Side-chain replacements in a minibinder against a resolvase N-terminal domain

The surface covered by the binder comprised a long, arginine-rich loop, the start of the following helix, and a largely nonpolar patch formed by nearby strands and their connecting turn. It belonged to the N-terminal domain of an Actinomycetes resolvase, and the 86-residue binder met it with its second and third helices. All structures and binding effects described here were computed, not measured.

Target sequence: MGLIHAWRMQRLVSDARTAFERGDLTFIAGFDIDTRRRVSMKQIRREIDLIINAVEPIGWECVSVEPFLASVKIDFLRQS

Starting binder: NAIAKLKEAIKLLEELEEKAHKFEDEDDREVFYFQFENILKFLKEIRKRIEKDPSEEAFKLLRKALKLFNQLIEVHRDIFEKILKQ

Predicted structure:
């Protein structure tokens, strides 16, 4: 989760802002867990928190965090 | 064949789930519950789907899931083998 992750975060925030300004009611974010190395729960939680803290200030509310295979899916609803 | 590997993967994960209290490192236990229980649930759903409708799409999904499962198992092999021996 190095420099490529930073570029993905910038793109994620841009996508979240675009979806919000477009009037979308939901936004789905996520990231992949590398299946070729051991990743700690501390690292997984840190990435989840970074995404939530970056997306919610735009106008979203996180309503779900679920693993799906080697990915983590984070669902947001438009905050009223 | 892919179905035999699916059944073996489910059996392995169910045994690990049964022995999850034996993880010495709390982080390893949390990772197991976060990553591997979701995979177990997904593999069981694929098993049901193939039993109902053995489509090529379902088998493609199975093969992708097994590849991810095998990669994750290999990374955690030492920890899981220790648990299974107890």
């Amino acid at each position: 989760m190095g420099l490529i992750h930073a570029w993905r975060m910038q793109r994620l925030v841009s996508d979240a802002r675009t979806a919000f300004e477009r009037g979308d009611l939901t936004f789905i974010a996520g990231f992949d867990i590398d299946t070729r190395r051991r990743v700690s729960m501390k690292q997984i939680r840190r990435e989840i928190d970074l995404i939530i803290n970056a997306v919610e200030p735009i106008g979203w509310e996180c309503v779900s965090v679920e693993p799906f295979l080697a990915s983590v899916k984070i669902d947001f609803l438009r905050q009223s | 064949n892919a179905i035999a590997k699916l059944k073996e993967a489910i059996k392995l994960l169910e045994e690990l789930e049964e022995k999850a209290h034996k993880f010495e490192d709390e982080d390893d236990r949390e990772v197991f519950y976060f990553q591997f229980e979701n995979i177990l649930k997904f593999l069981k759903e694929i098993r049901k789907r193939i039993e109902k409708d053995p489509s090529e799409e379902a088998f493609k999904l199975l093969r992708k899931a097994l590849k991810l499962f095998n990669q994750l198992i290999e990374v955690h092999r030492d920890i899981f083998e220790k648990i299974l021996k107890q």

Each step was applied to, and compared with, the best design up to that point, called the parent.

The first step, L72F, replaced a leucine on the binder's third helix that rested against Thr35 of the target loop. The prediction was that it greatly weakened binding. The variant could not be placed reliably on the target, perhaps because the rigid ring needed more room than the site offered.

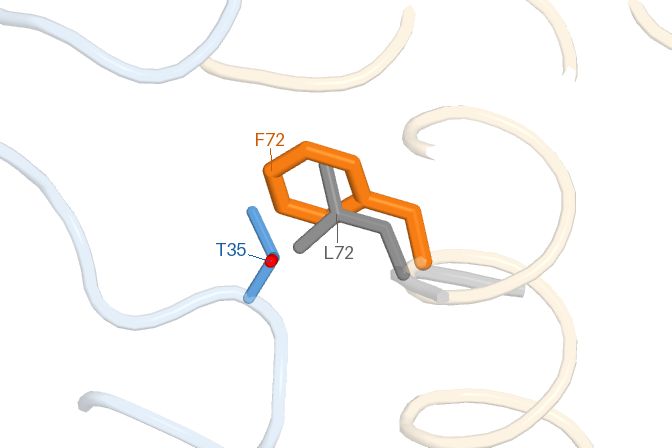
L72F beside target Thr35, with the old side chain in gray, the new one in orange and target residues in blue. Throughout, dashed lines are the polar contacts of just the one model drawn; the text follows the consensus of the predictions, so the two can differ.

In D27E+N38P+L72F, the same replacement was joined by two on the second helix. Binder Asp27 had touched target Ser40 and Met41 and hydrogen-bonded to the Met41 backbone; binder Asn38 had touched target Pro67 and Phe68 and bonded to the Leu69 backbone. Predicted affinity fell sharply, and no dependable arrangement emerged. L72F had done as much alone, so little could be learned about its companions.

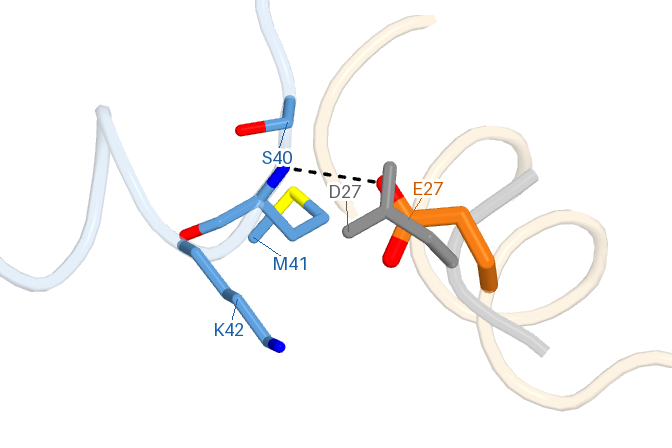
D27E with target Ser40, Met41 and Lys42.

L72N put a small amide in place of the leucine touching target Thr35. Against the parent, it was predicted to be a far poorer binder, and its position on the target was uncertain. Asparagine probably offered too little nonpolar surface to cover the threonine.

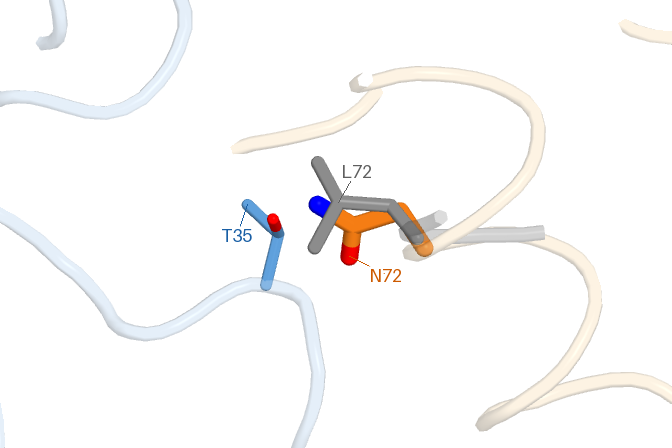
L72N beside target Thr35.

D27N+L68F+I79L removed the binder's charge near target Ser40 and Met41, enlarged the leucine touching target Leu69 and Ala70, and reshaped the isoleucine against target Arg38. Binding was expected to be much weaker than the parent's. No trustworthy complex was obtained. Losing a negative charge at a helix start, or crowding the turn, could have contributed, but neither was tested alone.

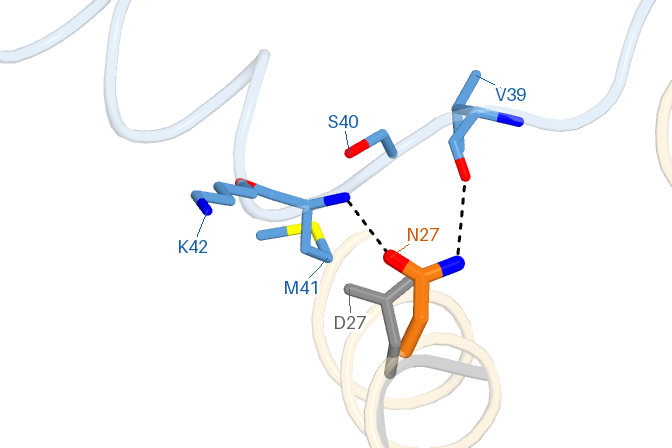
D27N with target Val39, Ser40, Met41 and Lys42.

E30D+L68Q+L72A shortened binder Glu30, which touched target Met41 and formed a salt bridge with Arg45, and replaced the leucines facing target Leu69, Ala70 and Thr35. The computed verdict on binding was a large loss, with no well-defined placement. Reduced reach and reduced nonpolar surface were plausible causes that could not be separated.

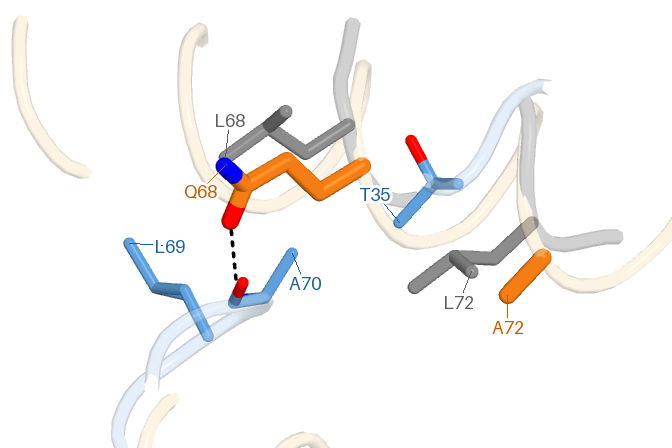
L68Q and L72A with target Thr35, Leu69 and Ala70.

L72M exchanged the branched side chain against target Thr35 for an unbranched one of similar size. It counted as a plain setback for predicted binding. Methionine still reached the threonine and cost less than phenylalanine or asparagine, suggesting that the site preferred nonpolar character, moderate size and leucine's shape in particular.

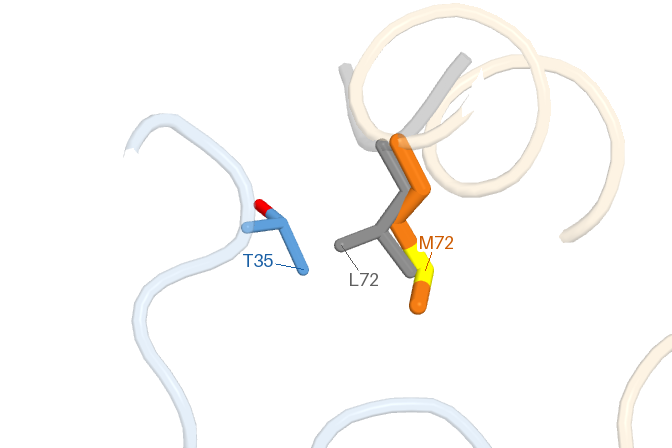
L72M beside target Thr35.

F42H replaced a phenylalanine on the binder's second helix that lay against target Phe68 and Leu69. The modelling suggested that this weakened binding. Histidine kept both neighbors, so the likely cost was its smaller, more polar ring on a hydrophobic patch.

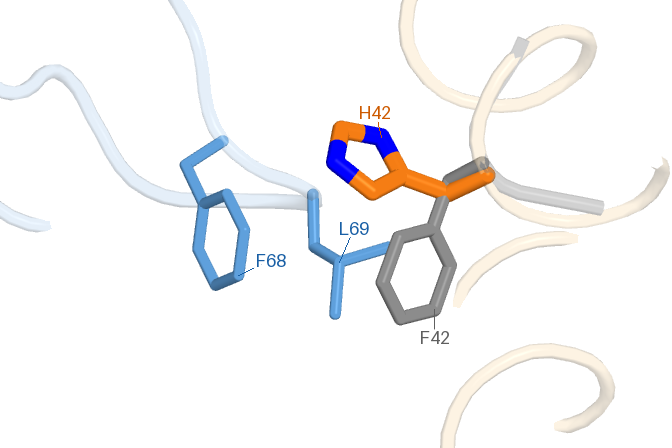
F42H with target Phe68 and Leu69.

D27E+Q71E+I79L altered the binder's contacts with target Ser40 and Met41, Thr35 (hydrogen-bonded by Gln71) and Arg38, respectively. As a result, computed affinity dropped steeply. Both new glutamates kept the earlier interactions, and Glu71 also reached target Arg36, while binder Leu68 gained Thr35. However, Leu79 had no consistent partner, binder Val31 left target Ser40 and Met41, and binder Gln35 left Ile33. The second helix may have shifted, though no single replacement could be blamed.

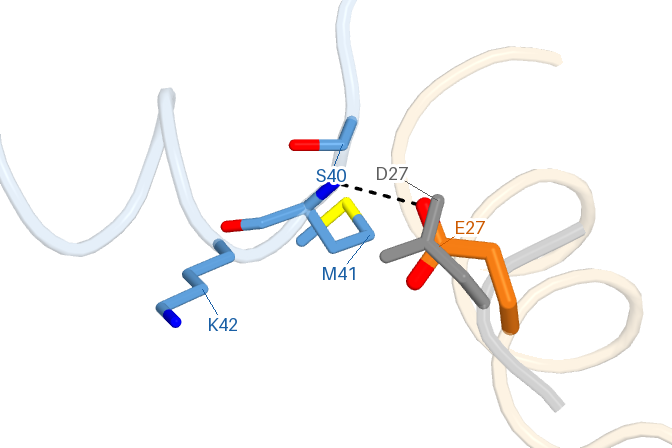
D27E with target Ser40, Met41 and Lys42.

V75A trimmed a binder valine that lay along target Arg36, Arg37 and Arg38 and made a backbone hydrogen bond to Arg38. Relative to the parent, a much poorer binder was predicted. Alanine touched only Arg37, and binder Asp27 lost its hold on target Ser40 and Met41. New interactions, including a salt bridge from binder Asp28 to target Arg38, did not compensate. The valine's bulk probably helped seat the whole binder against the loop.

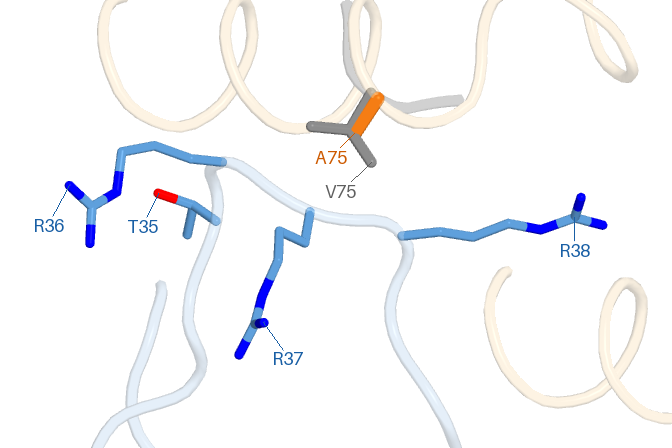
V75A with target Thr35, Arg36, Arg37 and Arg38.

Q35H introduced a ring where a glutamine on the binder's second helix touched target Ile33. For this variant, expected binding was far below the parent's, and the complex was poorly determined. A stiff, polar ring may have fitted badly beside the isoleucine.

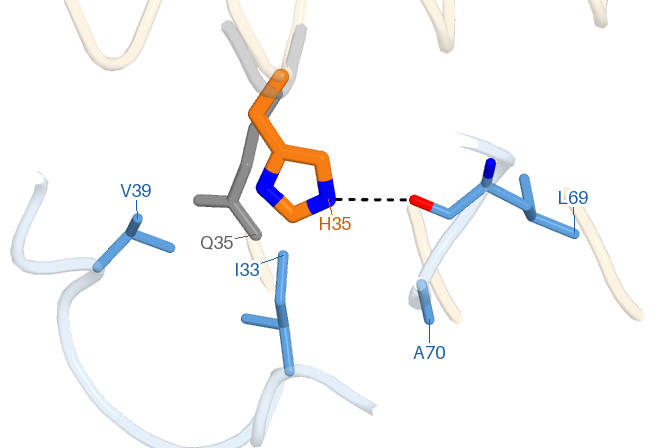
Q35H with target Ile33, Val39, Leu69 and Ala70.

N38S shortened the binder asparagine that touched target Pro67 and Phe68 and bonded to the Leu69 backbone. The verdict was worsened binding in the model. Serine retained only Pro67 and was perhaps too small and polar to cover this part of the surface well.

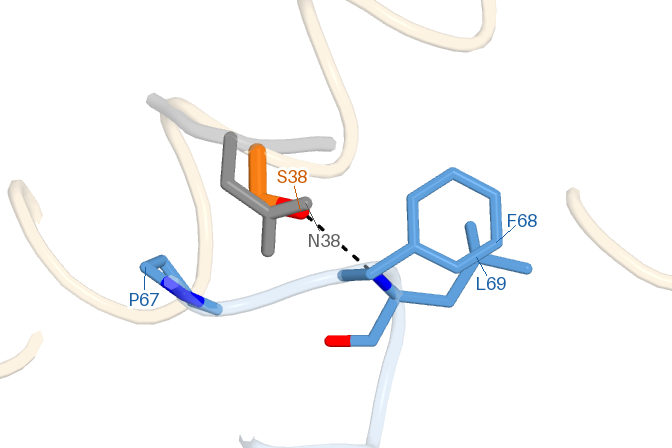
N38S with target Pro67, Phe68 and Leu69.

L68I moved the branch point of the binder side chain facing target Leu69 and Ala70. It emerged as a winner for predicted binding and became the parent. Isoleucine touched the same residues, so the contacts did not explain the gain; a closer fit to the turn was one possibility.

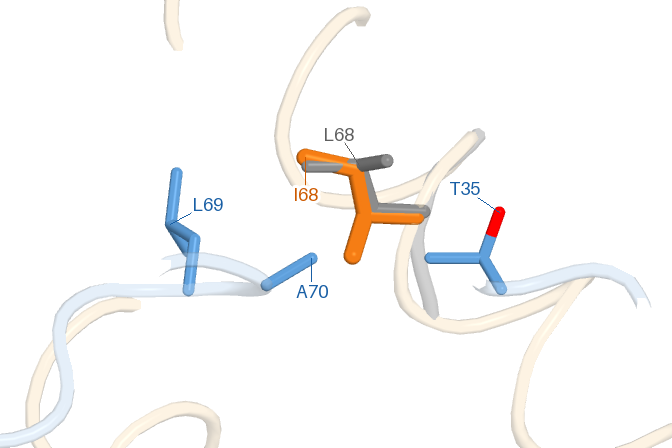
L68I with target Thr35, Leu69 and Ala70.

F42H was then applied to the new parent, again replacing the ring against target Phe68 and Leu69. The prediction was a severe weakening of binding. Histidine kept those neighbors and binder Ile39 gained target Leu69, but binder Asp27 no longer nestled against target Met41, and Ile79 left Arg38. In both backgrounds, the patch appeared to prefer the nonpolar ring.

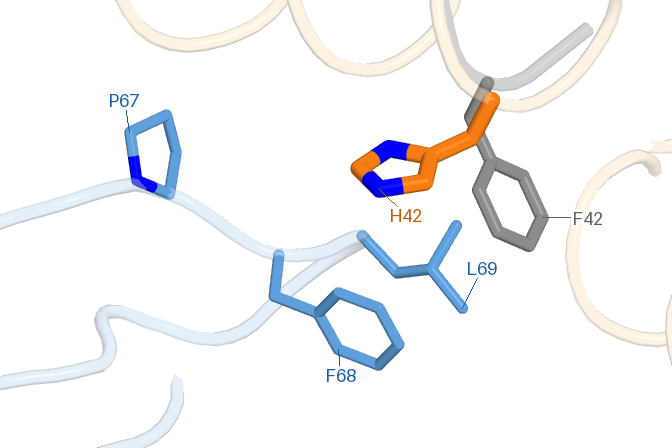
F42H with target Pro67, Phe68 and Leu69.

F34E placed a carboxylate where binder Phe34 sat among target Met41, Ile44, Pro67 and Val72. Modelled affinity decreased drastically, and no credible binding arrangement was found. The replacement probably left a hydrophobic pocket underfilled while demanding the burial of a charge.

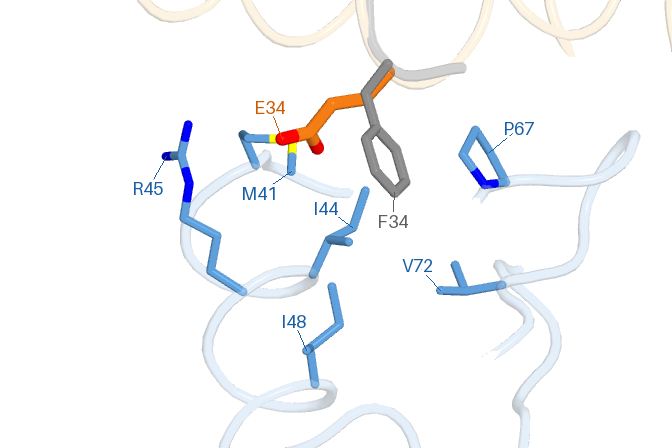
F34E laid onto the earlier design's pose, with target Met41, Ile44, Arg45, Ile48, Pro67 and Val72.

Q35I+Q71E+I79L replaced binder Gln35, which in this parent only grazed target Ile33 and Leu69, together with Gln71 at target Thr35 and Ile79 at Arg38. Against the parent, the variant was predicted to bind better, and all three replacements were carried forward. Ile35 settled against target Ile33, Glu71 kept the hydrogen bond to Thr35, and Leu79 only brushed Arg38. Binder Val31 and His76 gained target Val39, the histidine bonding to its backbone, while Asp27 lost Ser40. A nonpolar partner for Ile33 and an acid near the arginine-rich loop both made chemical sense, but neither was isolated. Q71E and I79L had fared badly alongside D27E in the earlier parent, so their value remained uncertain.

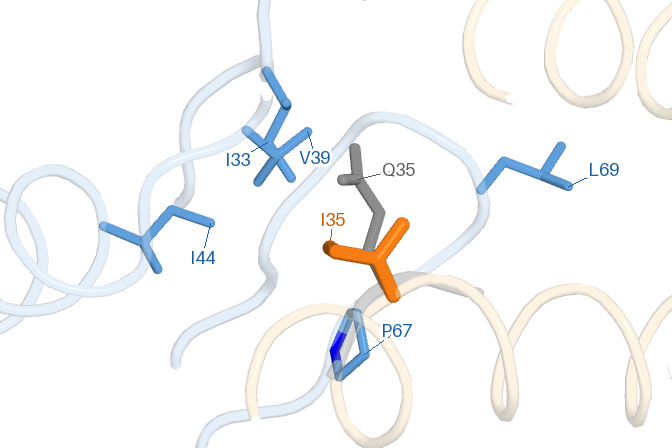
Q35I with target Ile33, Val39, Ile44, Pro67 and Leu69.

N38P replaced binder Asn38, which now touched target Pro67 and hydrogen-bonded to its backbone. Binding was expected to be about on par with the parent's, and the parent was retained. Proline kept the Pro67 contact without the hydrogen bond, while binder Ile39 gained target Leu69 and Leu79 lay more firmly against Arg38. Taken with the serine result, this suggested that adequate coverage mattered more here than the bond itself.

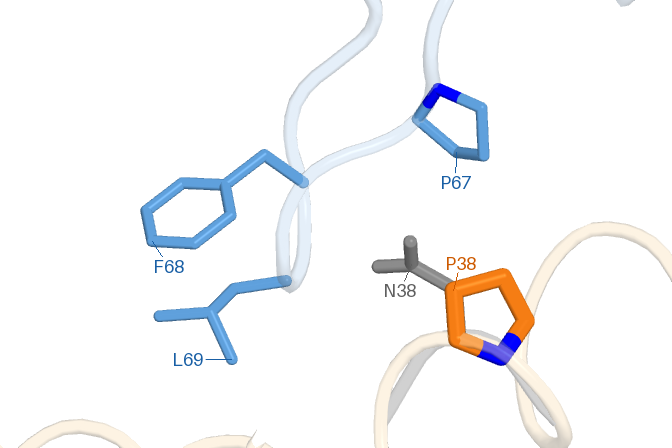
N38P with target Pro67, Phe68 and Leu69.

The best design overall carried Q35I+L68I+Q71E+I79L. It had a confidently modelled interface and was predicted to bind far better than the starting design.

Final binder: NAIAKLKEAIKLLEELEEKAHKFEDEDDREVFYFIFENILKFLKEIRKRIEKDPSEEAFKLLRKALKIFNELIEVHRDLFEKILKQ

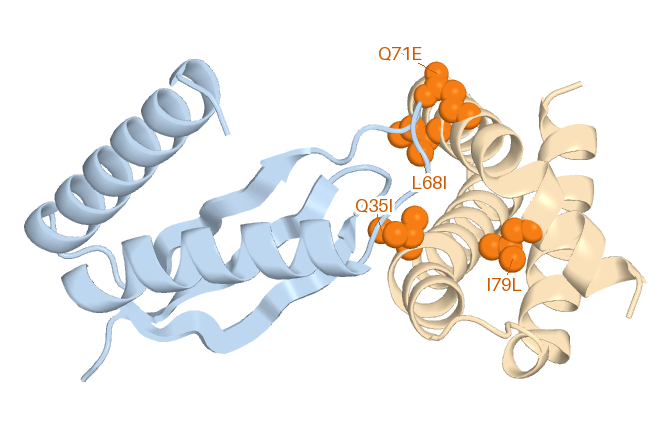
The final complex, with the target in pale blue, the binder in pale orange and side chains that differ from the start as orange spheres.

The predictions favored a nonpolar center for this interface. On the binder's second helix, that meant Phe34 in the pocket of target Met41, Ile44, Pro67 and Val72, Phe42 against target Phe68 and Leu69, and Ile35 beside target Ile33, although the last was tested only in combination. On the third helix, they favored Ile68 at target Leu69 and Ala70, Leu72 at Thr35, and Val75 along Arg36 to Arg38. Binder position 38 accepted asparagine or proline against target Pro67.

Polar groups surrounded this center in the final model. Binder Asp27 bonded to the backbone of target Met41 and Lys42, Asp28 and Glu30 paired with target Arg38 and Arg45, Glu71 bonded to Thr35, and His76 to the Val39 backbone, though their individual contributions were not established. The predictions argued against a charge at binder position 34, histidine at 35 or 42, shrinking 38 or 75, and any tested departure from leucine at 72.